Binder design against a CoA-binding domain-containing protein

The surface that the binder covers on this CoA-binding domain-containing protein, from Bacteria candidate phyla, is made of several loops and the beginning of a helix. It mixes nonpolar side chains with polar groups and exposed backbone. The binder is a helical minibinder of 74 residues. All structures and binding outcomes described here are computed predictions, and none comes from an experiment.

Target sequence: MSTLALIGASENPESLAFRLFTRLREGGFEVVPINPKYQTIAGAPCFASLSELKTTPEVVIFMVNPKLTLQILPQVVELKIKKVWFQPGTFDDEVLEFCKQNNLKVEHEKCLLIAPITTLETFIQGK

Starting binder sequence: DRLLAEAIIFLLMLMKAEDPDEKKQYIAVIEYLLSAIEARMESSGSSESERRIIRKIKRILEILKRELEEAENQ

On the target, N12, E14 and S15 lie in a loop leading to the helix that bears L16, A17 and R19. Other loops supply M63 and N65, P88 and G89, and the stretch from E109 to I114. The binder faces them with its first two helices. Each design carries one mutation in the binder and is compared with the template, the best design up to that point, which at first is the starting sequence.

Design 1. E22R replaces a glutamate in the binder's second helix that hydrogen-bonds to target N12 and rests against S15. Predicted binding is reduced. The mutant cannot be placed on the target with confidence, so its contacts are unknown. Arginine is longer, reverses the charge and cannot accept a hydrogen bond as a carboxylate does, any of which could make it a poor partner for this loop.

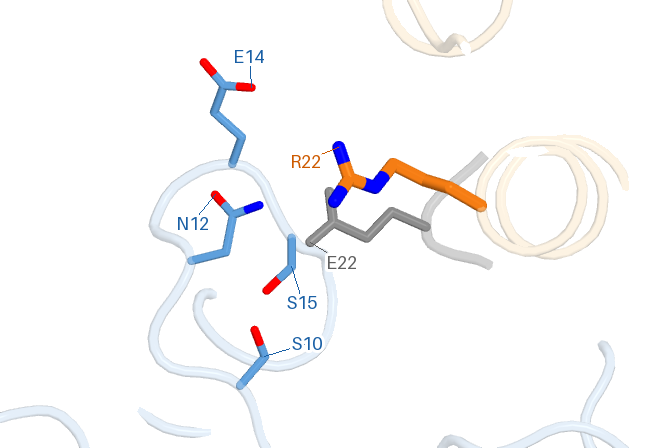
Binder mutation E22R beside target S10, N12, E14 and S15, with the old side chain in gray, the new one in orange and target residues in blue. Each close-up shows one of several predicted models, with close polar atoms joined by dashes; some don't hold up in repeat predictions, and the text doesn't count them.

Design 2. R2, near the start of the binder's first helix, only grazes target I114. With R2W, predicted binding is reduced, and no reliable bound arrangement emerges. A large, rigid indole may be hard to accommodate where a flexible arginine was, but so marginal an original contact does little to explain the result.

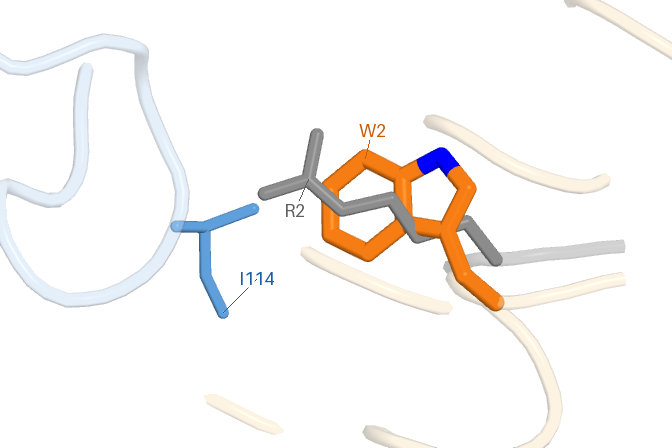
Binder mutation R2W with target I114.

Design 3. L33Y exchanges a second-helix leucine that lies against target I114 for tyrosine. Predicted binding is essentially unchanged, and the template stays. The tyrosine keeps the I114 contact. Elsewhere, binder M13 reaches target E14 and binder D21 meets and hydrogen-bonds to N65, while binder E22 and Q25 lose their hydrogen bonds and V29 leaves target C111. The interface seems to absorb the larger ring by trading some contacts for others.

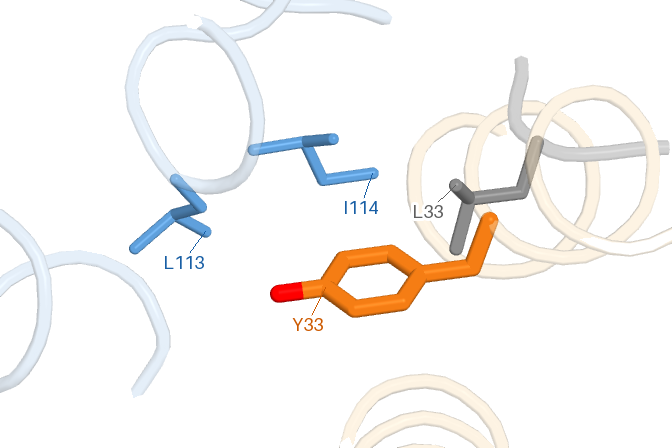
Binder mutation L33Y with target L113 and I114.

Design 4. K16L alters a first-helix lysine that has no consistent contact with the target. The mutation leaves predicted binding about where it was and is not kept. Leucine finds no lasting partner either. A nonpolar side chain has little to offer binding unless there is target surface within reach for it to bury.

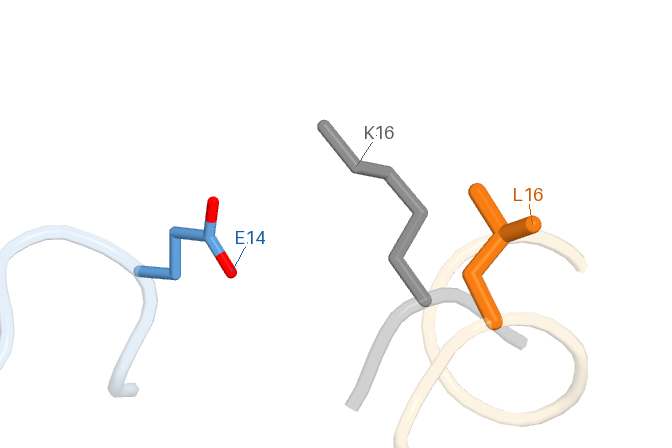
Binder mutation K16L with target E14.

Design 5. L3A shortens a first-helix leucine that just brushes target I114. Predicted binding is much the same, so the template is retained. Alanine makes no persistent contact with the target, which suggests that the leucine's glancing touch contributes little.

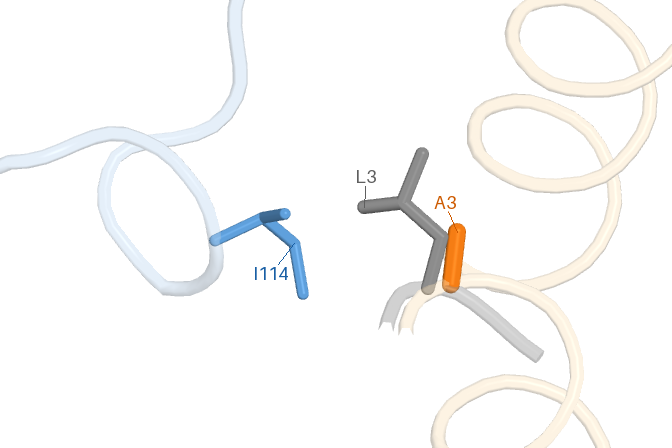
Binder mutation L3A with target I114.

Design 6. Y26F removes the hydroxyl from a second-helix tyrosine that hydrogen-bonds to the backbone of target E14 and lies against L16. Predicted binding is greatly improved, and this design becomes the template. The phenylalanine stays on L16 without the hydrogen bond, and binder V29 gains a contact with target P88. A polar group gives up water when it enters an interface, and its new hydrogen bond does not always repay that cost. Here the ring may also settle more comfortably once it is no longer tethered to the loop.

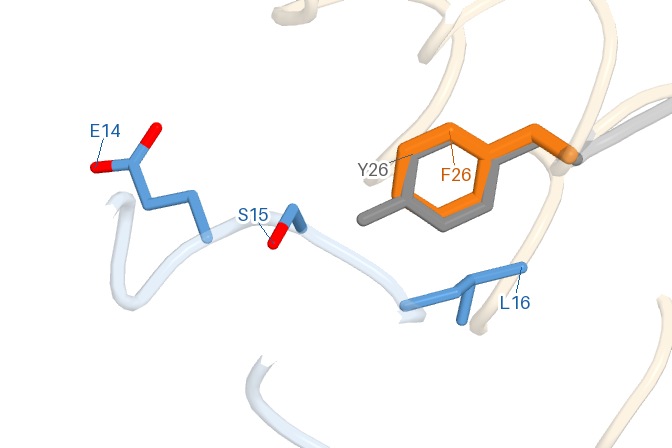
Binder mutation Y26F with target E14, S15 and L16.

Design 7. Binder Y32, on the second helix, spans target P88, K110, C111 and I114. Y32H puts a smaller ring in its place, and predicted binding is reduced. Histidine still meets P88, K110 and C111 but not I114. Binder F10 also loses I114, and binder E22 parts from N12 and S15. The more polar imidazole is probably a poorer cover for this largely nonpolar patch.

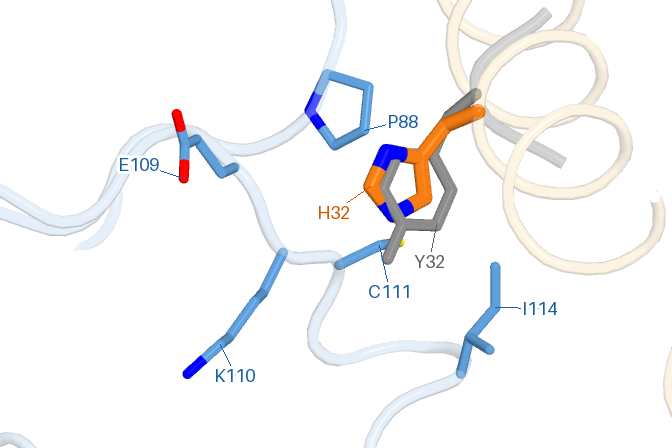
Binder mutation Y32H with target P88, E109, K110, C111 and I114.

Design 8. D21E adds a methylene to an aspartate at the beginning of the binder's second helix, which has no regular partner on the target. The result is improved predicted binding, and E21 joins F26 in the template. The glutamate makes light contact with target N65. Its extra reach may bring the carboxylate closer to that amide, although the contact is too faint to account firmly for the gain.

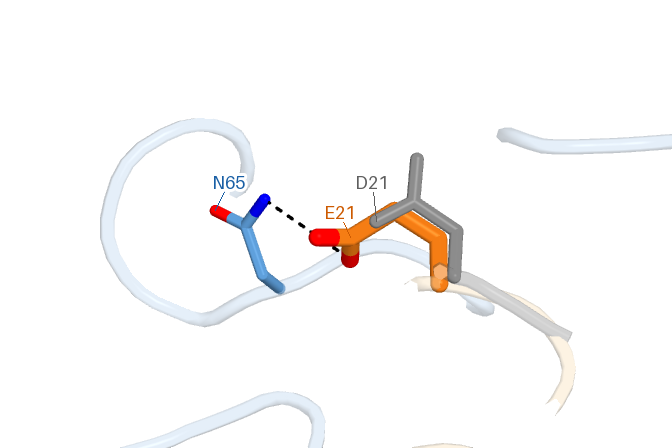
Binder mutation D21E with target N65.

Design 9. V29F enlarges a valine in the middle of the second helix that sits against target L16 and C111. Predicted binding is reduced. The phenylalanine keeps those partners and extends to L113 and I114, so touching more of the target is no guarantee of a better fit. The space probably suits a compact side chain, and a ring may strain the way the helix lies against the target.

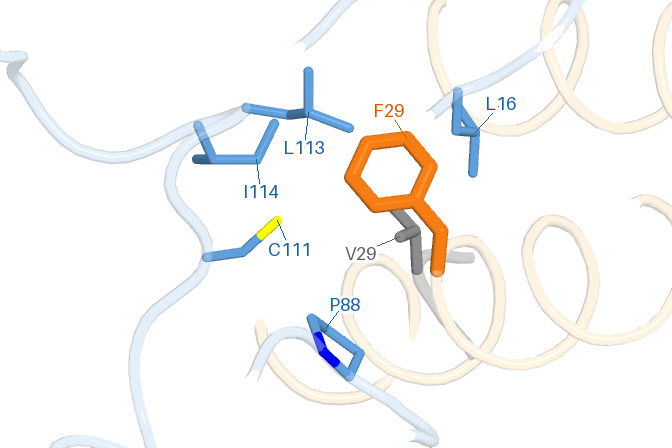
Binder mutation V29F with target L16, P88, C111, L113 and I114.

Design 10. E42A removes a charge farther along the binder's second helix, where the glutamate does not engage the target. There is no appreciable change in predicted binding, and the mutation is not carried forward. Alanine is likewise out of contact, as expected for a position away from the interface.

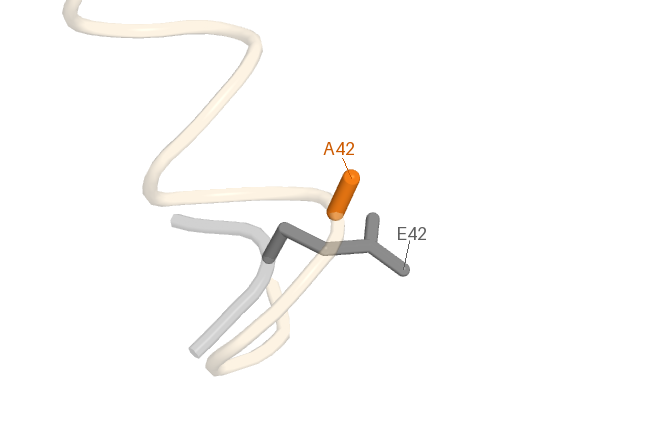
Binder mutation E42A, with no target residue close enough to be drawn.

Design 11. E22T puts a short, branched residue in place of the binder glutamate that hydrogen-bonds to target N12 and touches S15. Predicted binding is sharply reduced. Threonine keeps S15 but loses the bond to N12. Binder Q25 abandons the backbone of target M63 for that of L16 and A17, also leaning on L16, and binder F10 loses target R19. Taken with E22R, this suggests that both the length and the acidic tip of glutamate help to position this end of the helix.

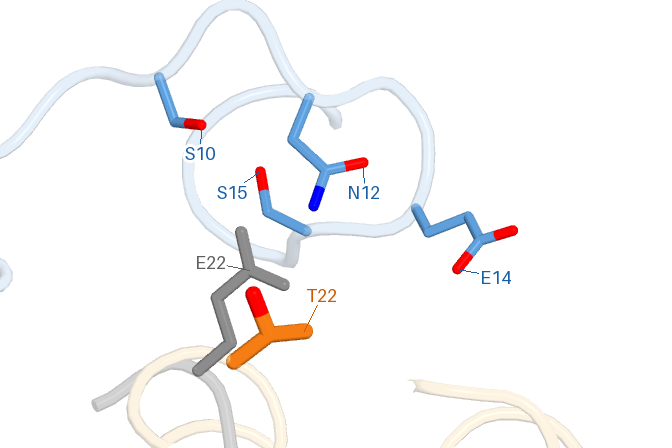
Binder mutation E22T with target S10, N12, E14 and S15.

Design 12. Binder E21 lightly touches target N65, and E21L makes it nonpolar. This design has strongly reduced predicted binding. Leucine skims N65 much as glutamate does, but binder F10 loses target R19 and binder V29 loses C111. Since glutamate outperforms both aspartate and leucine, the position appears to favor a polar group on a longer side chain. The weak contact with N65 leaves the size of the effect unexplained.

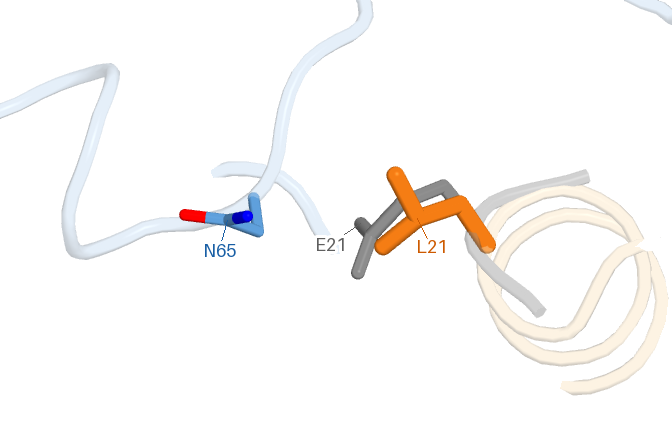
Binder mutation E21L with target N65.

Design 13. Q25W replaces the second-helix glutamine that hydrogen-bonds to the backbone of target M63. Predicted binding is reduced by a wide margin, and the modelled complex is too uncertain for contacts to be assigned. Tryptophan is probably too bulky and rigid to reach the backbone in the way a slender glutamine does.

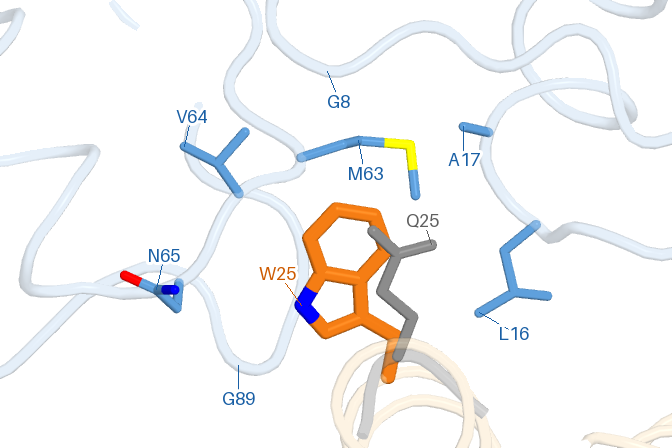
Binder mutation Q25W with target G8, L16, A17, M63, V64, N65 and G89.

Design 14. Q25M substitutes a side chain of similar length for the same glutamine, the partner of the target's M63 backbone. Predicted binding is again greatly reduced. Methionine lies against target V64, G89 and T90 without the hydrogen bond, and binder E22 loses its bond to N12. Bulk alone therefore seems an incomplete explanation at position 25: both replacements lack the amide, which probably anchors the binder to the target's main chain.

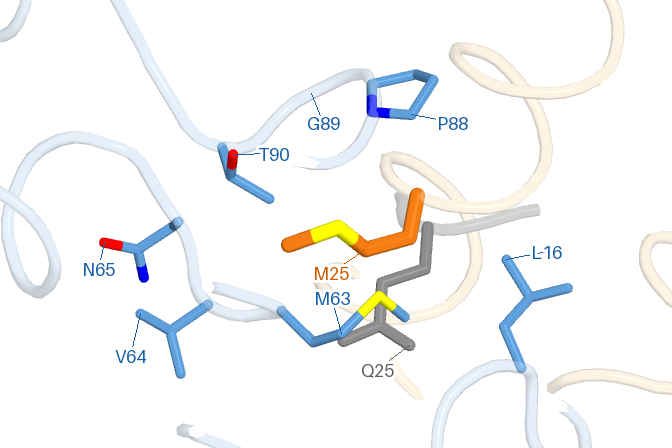
Binder mutation Q25M with target L16, M63, V64, N65, P88, G89 and T90.

Design 15. L33H brings an imidazole to the position where binder leucine rests on target I114. Predicted binding is much reduced. Histidine still touches I114, and binder M13 gains target E14, but binder E22 comes away from N12 and S15, and V29 from C111. Because tyrosine was tolerated here in an earlier template, the likelier problem is polarity rather than ring shape, with histidine offering isoleucine too little nonpolar surface.

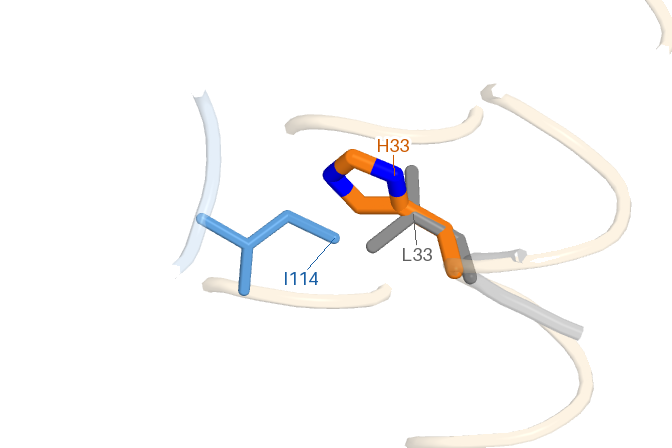
Binder mutation L33H with target I114.

Design 16. Y32F takes the hydroxyl off the binder tyrosine that covers target P88, K110, C111 and I114. Predicted binding is effectively unchanged, and the template keeps its tyrosine. Phenylalanine holds P88, K110 and C111 and exchanges I114 for E109, while binder F10 loses target R19. The six-membered ring appears to matter more than the hydroxyl. Since both F32 and H32 give up I114, that loss alone is unlikely to explain the histidine result.

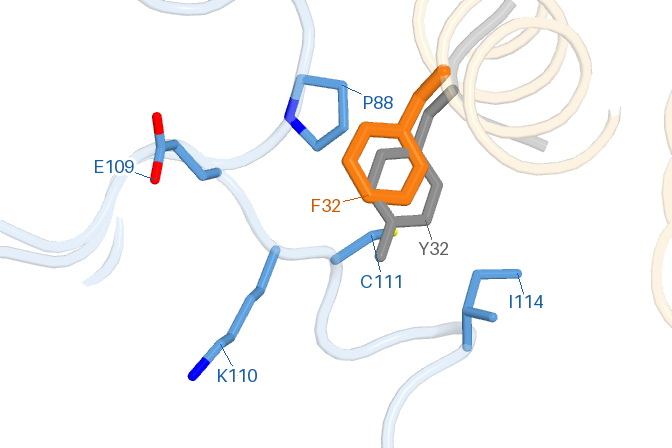
Binder mutation Y32F with target P88, E109, K110, C111 and I114.

Design 17. A28R places a long, charged side chain where a second-helix alanine sits against target P88. The outcome is heavily reduced predicted binding. Arginine contacts P88 and G89, and binder Y32, one turn along the helix, loses target I114. The helix probably passes so close to this loop that a large residue disturbs the seating of its neighbors.

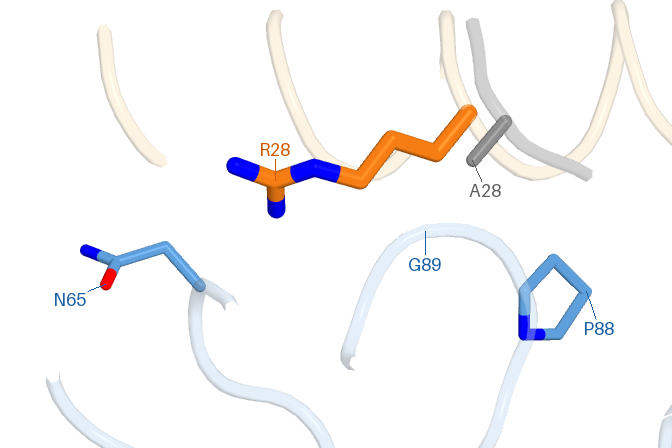
Binder mutation A28R with target N65, P88 and G89.

Design 18. E6T changes a first-helix glutamate that has only a slight contact with target I114. Predicted binding is improved, and T6 enters the template alongside E21 and F26. Threonine touches I114 just as lightly, so the contacts do not explain the gain. One possibility is that a small, uncharged residue is easier to accommodate beside a nonpolar side chain than a carboxylate is.

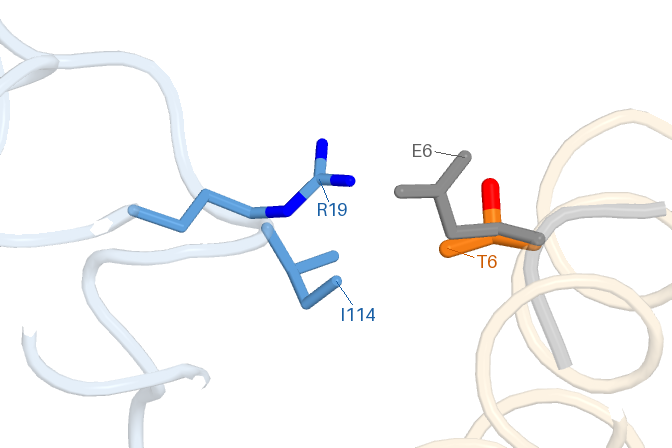
Binder mutation E6T with target R19 and I114.

Design 19. A28L introduces a larger, nonpolar residue in place of the binder alanine next to target P88. Predicted binding is severely reduced, and the binder has no dependable modelled position on the target. Leucine is chemically a reasonable partner for proline, so its result, together with that of arginine, points to a lack of room.

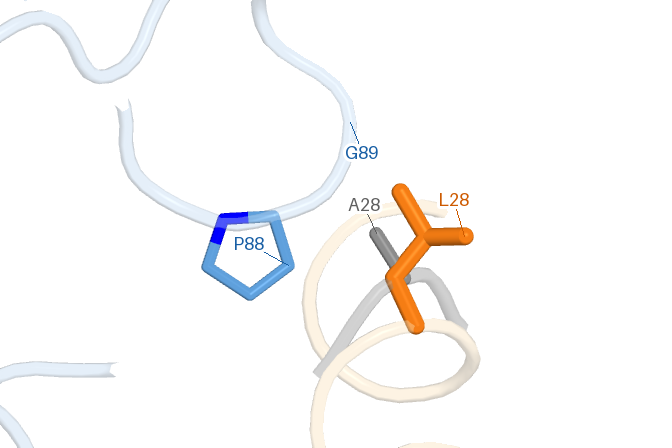
Binder mutation A28L with target P88 and G89.

The best design overall is design 18, which carries Y26F, D21E and E6T. Its predicted binding is greatly improved over that of the starting binder, and its interface is modelled with confidence.

Final binder sequence: DRLLATAIIFLLMLMKAEDPEEKKQFIAVIEYLLSAIEARMESSGSSESERRIIRKIKRILEILKRELEEAENQ

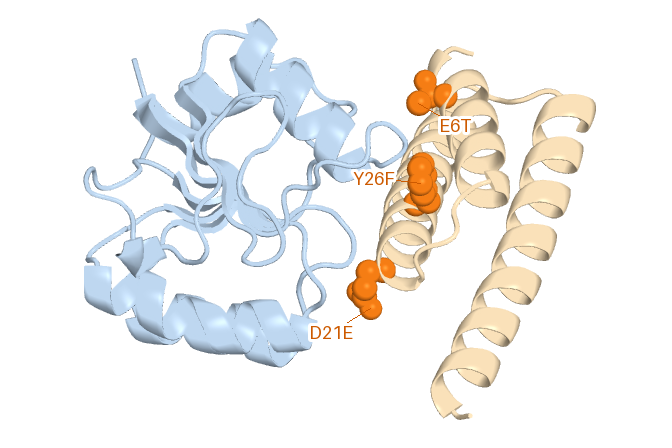
The whole final complex, with the target in pale blue, the binder in pale orange and the side chains that differ from the start as orange spheres.

On this target, the predictions favor a second helix that presents closely fitted nonpolar side chains. Binder position 26 does better with phenylalanine than tyrosine against target L16. Position 29 prefers valine to phenylalanine among L16, P88 and C111, and position 28 favors alanine beside P88. Position 32 accepts tyrosine or phenylalanine over P88, K110 and C111, and position 33 accepts leucine or tyrosine against I114. From the first helix, F10 lies against target L16 and R19, although no mutation tests its role.

The favored polar residues cluster at the beginning of the second helix: glutamine at 25 for the backbone of target M63, glutamate at 22 for N12 and S15, and glutamate at 21 near N65. At the edge of the interface, threonine is preferred to glutamate at binder position 6, while the changes tried at 3, 16 and 42 make little difference. The predictions weigh against added bulk at 28 and 29, histidine at 32 or 33, tryptophan at 2, leucine at 21, and giving up the glutamate at 22 or the glutamine at 25.